# A nanobody against a DUF952 protein from Balneolaceae

The site on this DUF952 domain-containing protein from Balneolaceae posed a mixed chemical problem: hydrophobic side chains lay among aspartates, next to a long C-terminal loop. A nanobody had to cover the nonpolar surface while accommodating the charges around it.

Target sequence: MQEDLIFHAVSRRKWTRLNKNGQFTPEDFEEEGKIQCAVPDKLQEYLNTHFKDRKNLILLVIDVSRLATNIRKSKENGYIYLKDPINIDAILDKIRIDSNEKGEFDLSVKSFT

Starting nanobody: QVQLVESGGGLVQAGGSLTLSCVASGRTFILSEVGWFRQAPGKEREFVAAISAFEGTTNYADSVKGRFTISRDDAKNTVYLQMNSLKPEETAVYYCAAIKLSFYHRGPVPADYWGQGTQVTVSS

Predicted starting complex, target first:
Amino acid sequence: MQEDLIFHAVSRRKWTRLNKNGQFTPEDFEEEGKIQCAVPDKLQEYLNTHFKDRKNLILLVIDVSRLATNIRKSKENGYIYLKDPINIDAILDKIRIDSNEKGEFDLSVKSFT
Amino acid sequence: QVQLVESGGGLVQAGGSLTLSCVASGRTFILSEVGWFRQAPGKEREFVAAISAFEGTTNYADSVKGRFTISRDDAKNTVYLQMNSLKPEETAVYYCAAIKLSFYHRGPVPADYWGQGTQVTVSS
């Protein structure tokens, strides 16, 4: 289950603008030629490296088995890279996320108490 | 979107053990902090234990530390509460609760999802 899911963060505004024709193409895809995604155990690092202090983001929850493109896991940094836009059918959920008061994302925060 | 179902409750003698299970529906349950709460008759619902998403960081009420253990099996969408050395005052309905992934909170956050509860009765 966990290894069947990967994640990609994007602003809500960019999601709305760049979600067209059944697929999502990140704004920098034309220049980069690839889309960075995180596996679960790299998610906190991914968010804190690239999205520190950011607000109004959505986290795309992506089912690898539904992707129309192949994935490549980098041995250097452990992130997942896609060579094509993300077909919308592969997105299981879109989760609203914000950085905390320190501008960080912390999965260990205890929310019940 | 997410349904939570508790099981494993029942009658047990003081000093005994029970294992509660909380099974969730949904492909994204692994993104949830999951907690156990209990409510005895005439009392307010109180926190028992919680486990975070991914890394599985745990937190326990002082009254259960060392006797209760929370764990998760994300492949089965299940959270467990192992309860050892049970006391009669721990008789209550036990509820599983989940909070959708959030990286920012300002104080206590109400759970997004609650189970229906399972009765635990500890006899003297």

All structures and effects on binding came from computational prediction, not laboratory measurement. Numbering is sequential along each chain, rather than by an antibody scheme. Target residues are identified as such, and all others belong to the nanobody. Each round began from the working design, the best so far, and was compared with it.

## The three loops and the target's sheet

Round 1 made the swaps S32Y/F54L/Y104K. S32 in CDR1 had no steady partner, F54 in CDR2 lay against target P40, L43 and L107, and Y104 in CDR3 grazed target D98 and S99. Predicted binding improved, and this became the working design. Y32 stayed unengaged and L54 kept only target L107, but K104 formed a salt bridge with target D98, a plausible source of the gain.

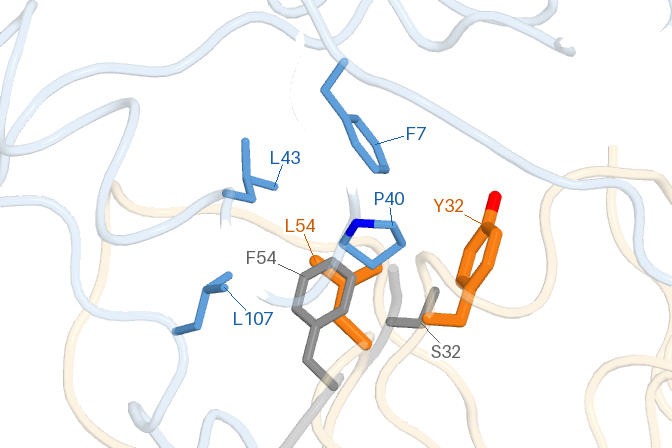
F54L and S32Y with target F7, P40, L43 and L107; old side chains are gray, new ones orange and target residues blue. Only one of the repeated predictions is pictured each time, with dashes for its possible hydrogen bonds; the description keeps to bonds found in a majority of the models.

Round 2 tried L31G/V34L/A97L. L31 rested on target strand residues F7 and V61, while V34 brushed target F112 and A97 sat against it. The variant was predicted to associate far less readily. No reliable pose emerged; stripping one hydrophobic contact while crowding another may have been responsible.

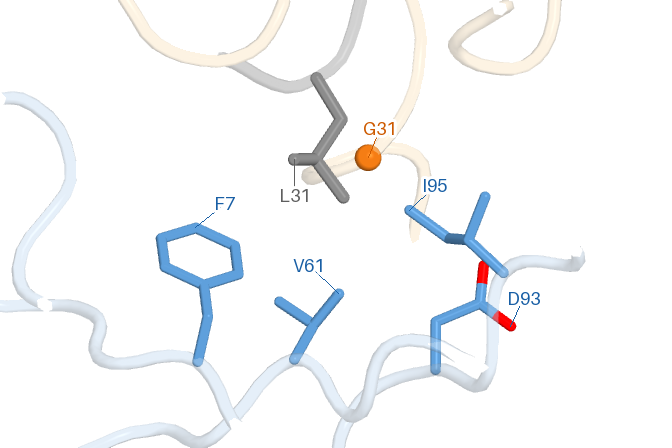
L31G with target F7, V61, D93 and I95.

Round 3 introduced L31Y/T58Y/F103Y. L31 covered target F7 and V61, T58 in CDR2 skimmed target K110, and F103 in CDR3 nestled among target L47, I97, F105, D106 and L107. These swaps would probably compromise binding. Y31 added a hydrogen bond to target D93, but Y103 left both target leucines, perhaps because its hydroxyl suited that nonpolar pocket poorly.

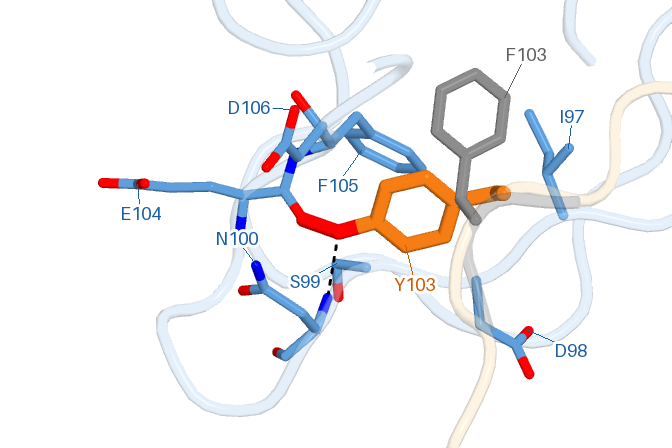
F103Y with target I97, D98, S99, F105 and D106.

## CDR3 and the target's C-terminal loop

In round 4, K100A/P108L replaced a lysine that paired with target D93 and touched target I95, and a proline lying against target T113. Predicted binding became much worse. L108 kept its partner, whereas A100 had none. Losing the salt bridge or the proline's rigidity could explain this.

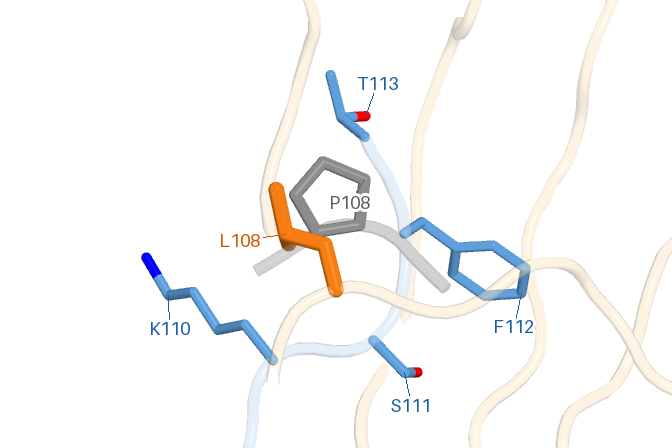
P108L with target K110 to T113, the old binder superposed on the new pose.

Round 5 made A97S/G107E/V109A. A97 met target F112, G107 grazed target K110, S111 and T113, and V109 shared a backbone hydrogen bond with target S111. The variant was expected to associate less readily. S97 and E107 found no steady partners and the backbone bond vanished, suggesting a looser hold on the target's tail.

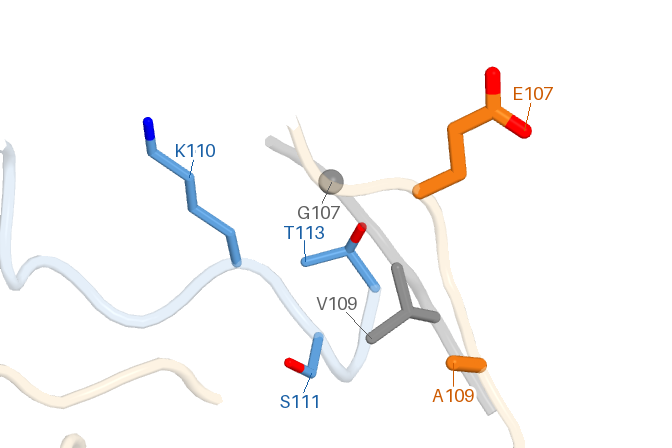
V109A and G107E with target K110, S111 and T113.

Round 6 combined E33T/F103D/H105L. E33 in CDR1 hydrogen-bonded to target S111 and touched target F112, F103 filled its pocket, and H105 brushed target V109. With these swaps, binding would probably suffer. L105 reached target D106, but T33 lost the hydrogen bonds and D103 disengaged, as might be expected of a carboxylate facing hydrocarbon.

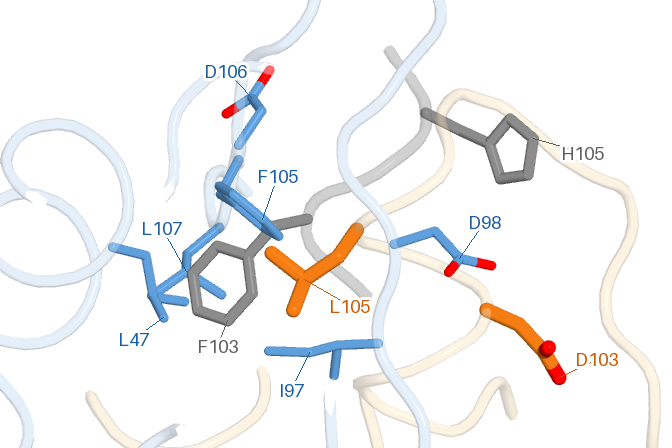
F103D and H105L with target L47, I97, F105, D106 and L107, the old binder superposed on the new pose.

Round 7 tested I99L/P108M/V109A, where I99 contacted target S111 and F112, P108 met target T113, and V109 bonded to the backbone of target S111. Computed binding got worse. All these contacts survived, so the cause was unclear, although E33 lost its bond to the target backbone and framework F47 left target F112.

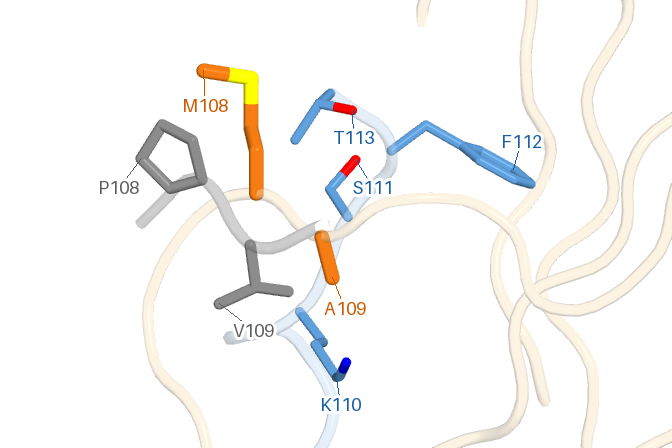
P108M and V109A with target K110 to T113.

## CDR2 and its neighbors

Round 8 made T28R/N59F/F103I. T28 in CDR1 touched target L92, N59 in CDR2 met target K110 and hydrogen-bonded to target T113, and F103 occupied its pocket. The variant was predicted to associate far less readily. R28 kept its contact, but F59 could not supply the hydrogen bond, and I103 fell short of target L47. Hydrophobicity alone was perhaps insufficient there.

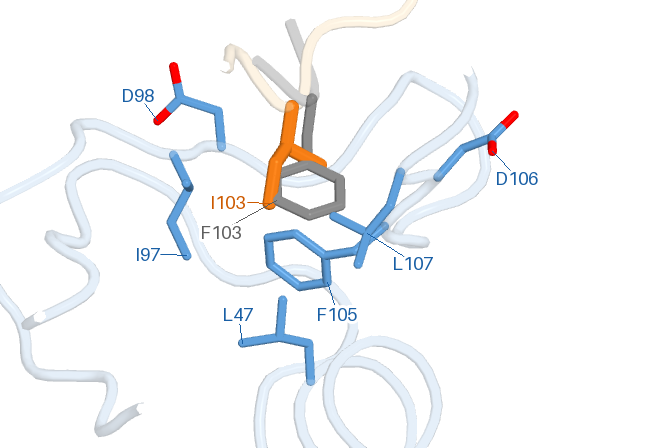
F103I with target L47, I97, F105 and L107.

In round 9, L54D/V109Y altered the leucine beside target L107 and the valine bonded to the backbone of target S111. These swaps would probably compromise binding severely. The complex could not be modelled with confidence, leaving a misplaced charge and excess bulk as conjectures.

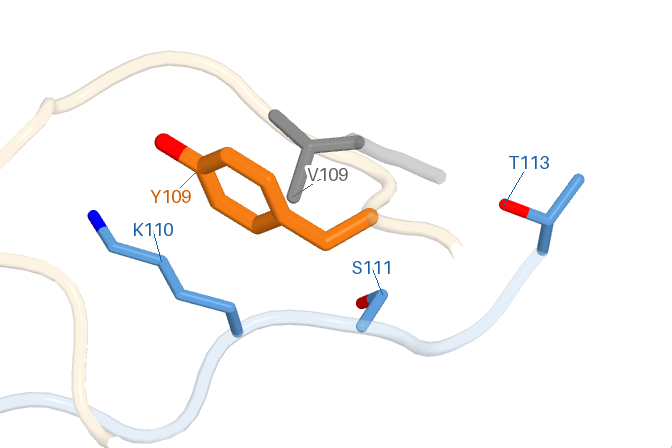
V109Y with target K110, S111 and T113.

Round 10 tried L31S/L54V, changing the leucine on target F7 and V61 and the one on target L107. Predicted binding declined. V54 added target F7, P40 and L43 to its contacts, while S31 touched only target I95. The wider contact apparently did not make up for a small polar residue on the hydrophobic sheet.

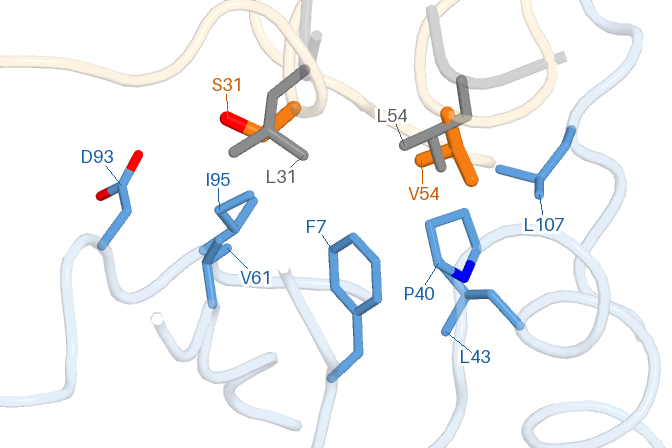
L54V and L31S with target F7, P40, L43, V61, I95 and L107.

## CDR1 and the charged rim

Round 11 made I30L/L31I. I30 only skimmed target Q2 and L5, and L31 lay on target F7 and V61. The variant was predicted to associate far more readily and became the working design. L30 settled against target L5 and P40, I31 added target I95 as K100 withdrew from it, and R27 gained a hydrogen bond to target S65. Since only side-chain branching changed, better shape complementarity was the likely reason, though neither swap was tested alone.

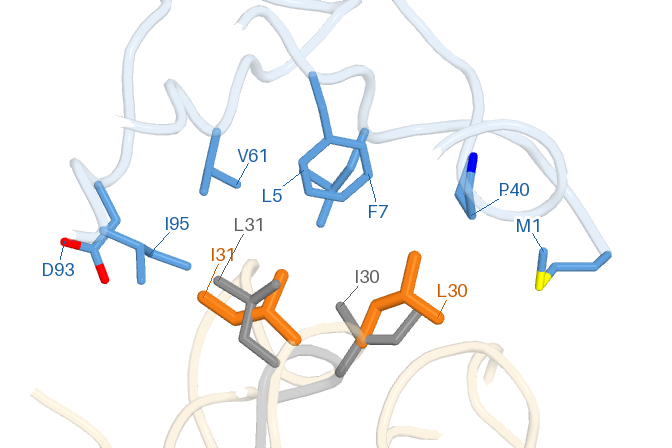
L31I and I30L with target L5, F7, P40, V61 and I95.

Round 12 introduced E55G/S102D. E55 in CDR2 leaned on target L107, and S102 in CDR3 grazed target D106 and V109. With these swaps, binding would probably weaken. G55 made no steady contact, D102 brought a negative charge near target D106, and E33 lost a hydrogen bond to target S111. Any of these could have contributed.

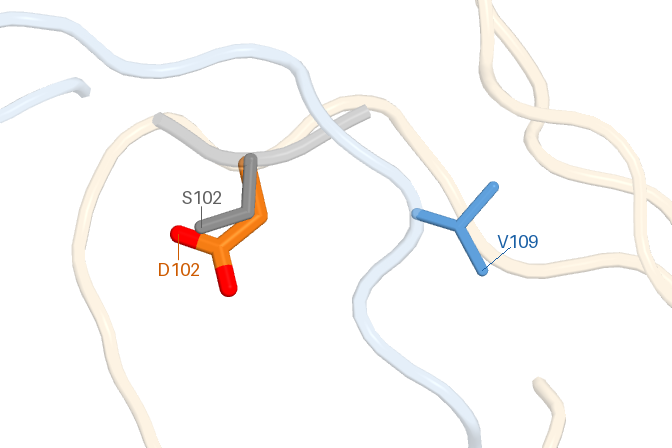
S102D with target V109.

Round 13 tested V34T/K104D. V34 brushed target F112, while K104 lay along target D98, S99 and N100, pairing with the aspartate despite the nearby target K55. Predicted binding fell sharply. T34 behaved much like valine, but D104 faced target D98 with a like charge, making repulsion the probable cause. R27 also moved from target D63 to D93.

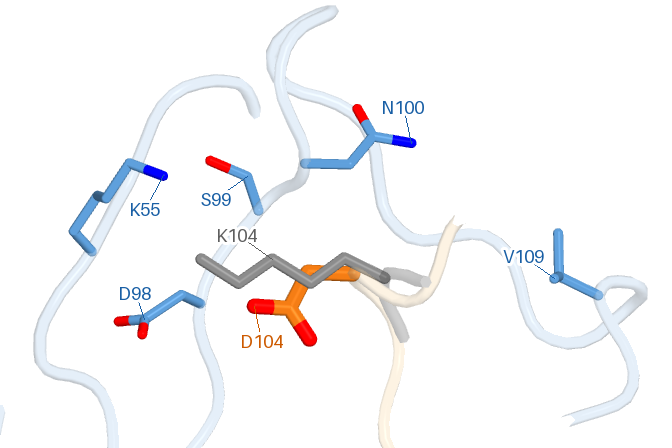
K104D with target K55, D98, S99 and N100.

Round 14 made I31F/L54I, with I31 covering target F7, V61 and I95 and L54 touching target L107. The variant was expected to associate far less readily. No dependable pose was found, so contacts offered no explanation, although the ring may have been too bulky.

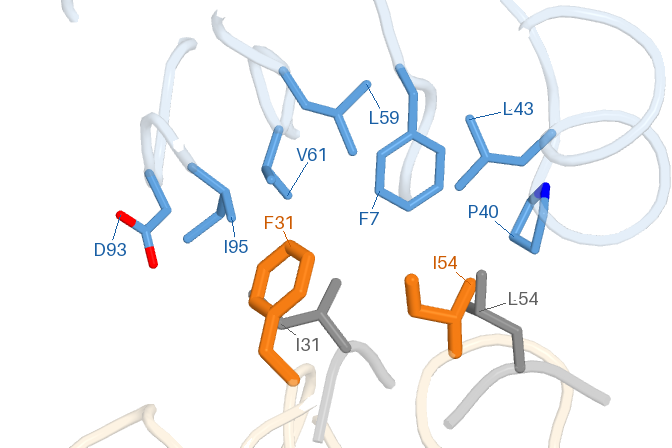
I31F and L54I with target F7, P40, L43, V61 and I95.

Round 15 combined R27Y/L54V/L101F. R27 formed a salt bridge with target D63 and a hydrogen bond with target S65, close to target R66. L54 met target L107, and L101 in CDR3 grazed target I95. These swaps would probably impair binding greatly. Y27 turned to target L92 and hydrogen-bonded to target D93, V54 added target P40, and F101 reached target L59 and I95. The new contacts seemingly could not replace the salt bridge.

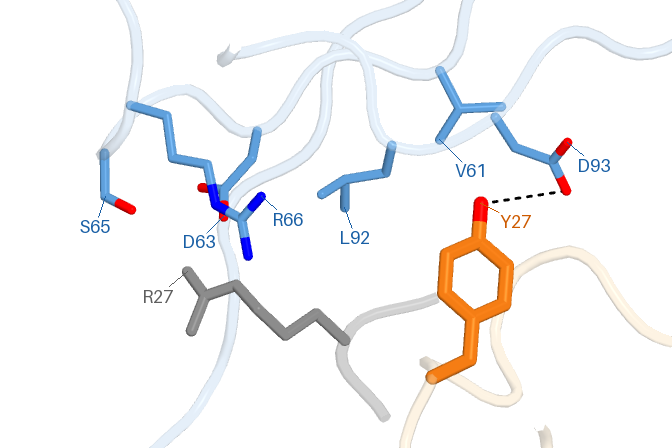
R27Y with target D63, S65, R66, L92 and D93.

Round 16 tried R27Y/E55I/L101F, changing the same arginine and CDR3 leucine along with the glutamate beside target L107. Computed binding got worse. I55 added target S108 and F101 met target L43, L59 and I95, but Y27 touched only target L92. The missing salt bridge was again a suspect, though L101F had accompanied R27Y both times.

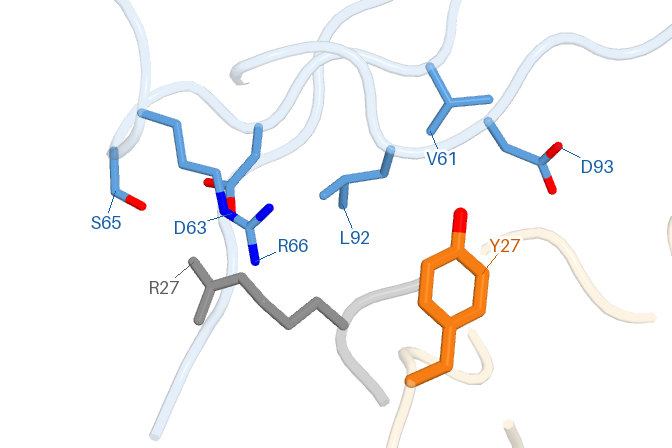
R27Y with target V61, D63, S65, R66 and L92.

## The pocket beneath CDR3

Round 17 made G35V/F103A/K104M. G35 in CDR1 skimmed target F112, and K104 paired with target D98. F103 now contacted target L43, L47, L59, I97, F105 and L107, with a backbone hydrogen bond to target D106. The variant was predicted to associate far less readily. V35 pressed against target F112, but A103 only grazed the pocket and M104 touched target D98 without a charge. Losing both anchors probably outweighed the added contact.

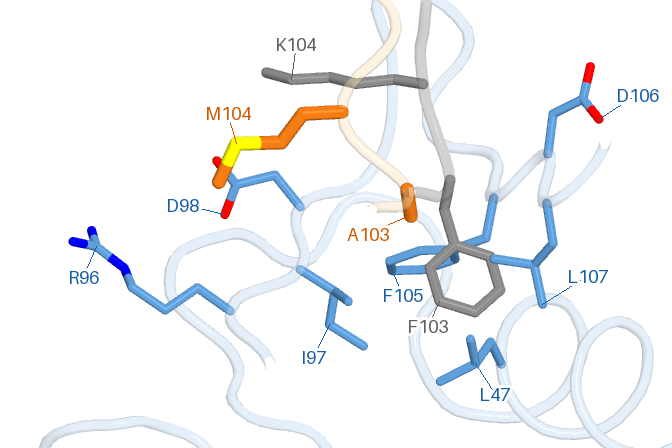
F103A and K104M with target L47, I97, D98, F105 and L107.

## What the site favored

The best design overall came from round 11. It carried I30L/L31I/S32Y/F54L/Y104K and was predicted, with a confident interface, to bind far better than the starting nanobody.

Final nanobody: QVQLVESGGGLVQAGGSLTLSCVASGRTFLIYEVGWFRQAPGKEREFVAAISALEGTTNYADSVKGRFTISRDDAKNTVYLQMNSLKPEETAVYYCAAIKLSFKHRGPVPADYWGQGTQVTVSS

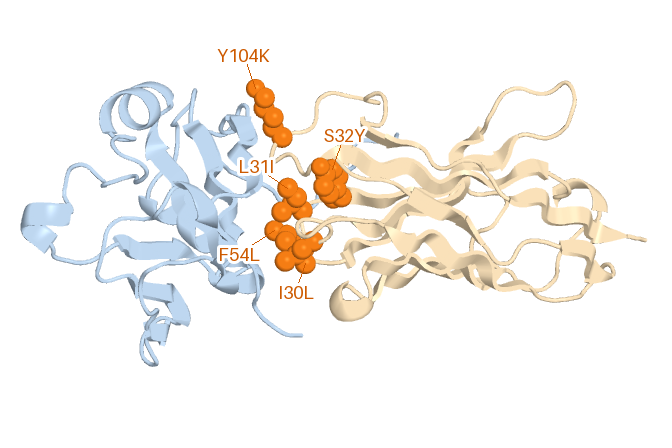
The final complex, with the target pale blue, the nanobody pale orange and side chains that differ from the start as orange spheres.

Because swaps always came in groups, preferences at single positions remained inferences. The predictions favored closely fitted aliphatic residues in CDR1, with L30 on target L5 and P40 and I31 on target F7, V61 and I95. They also favored L54 beside target L107 and F103 in the neighboring hydrophobic pocket. Around these, positive side chains answered the target's aspartates: R27 met target D63, K100 met target D93, and K104 met target D98. The target's tail was held by hydrogen bonds from E33 and the V109 backbone to target S111, while F37, F47, A50, A97 and I99 surrounded target F112.

The predictions argued against tiny, polar or aromatic residues at nanobody position 31, smaller or more polar ones at 103, removing the positive charges, and disturbing the residues that cradled the tail. Extra contacts elsewhere did not compensate when one of these anchors was lost.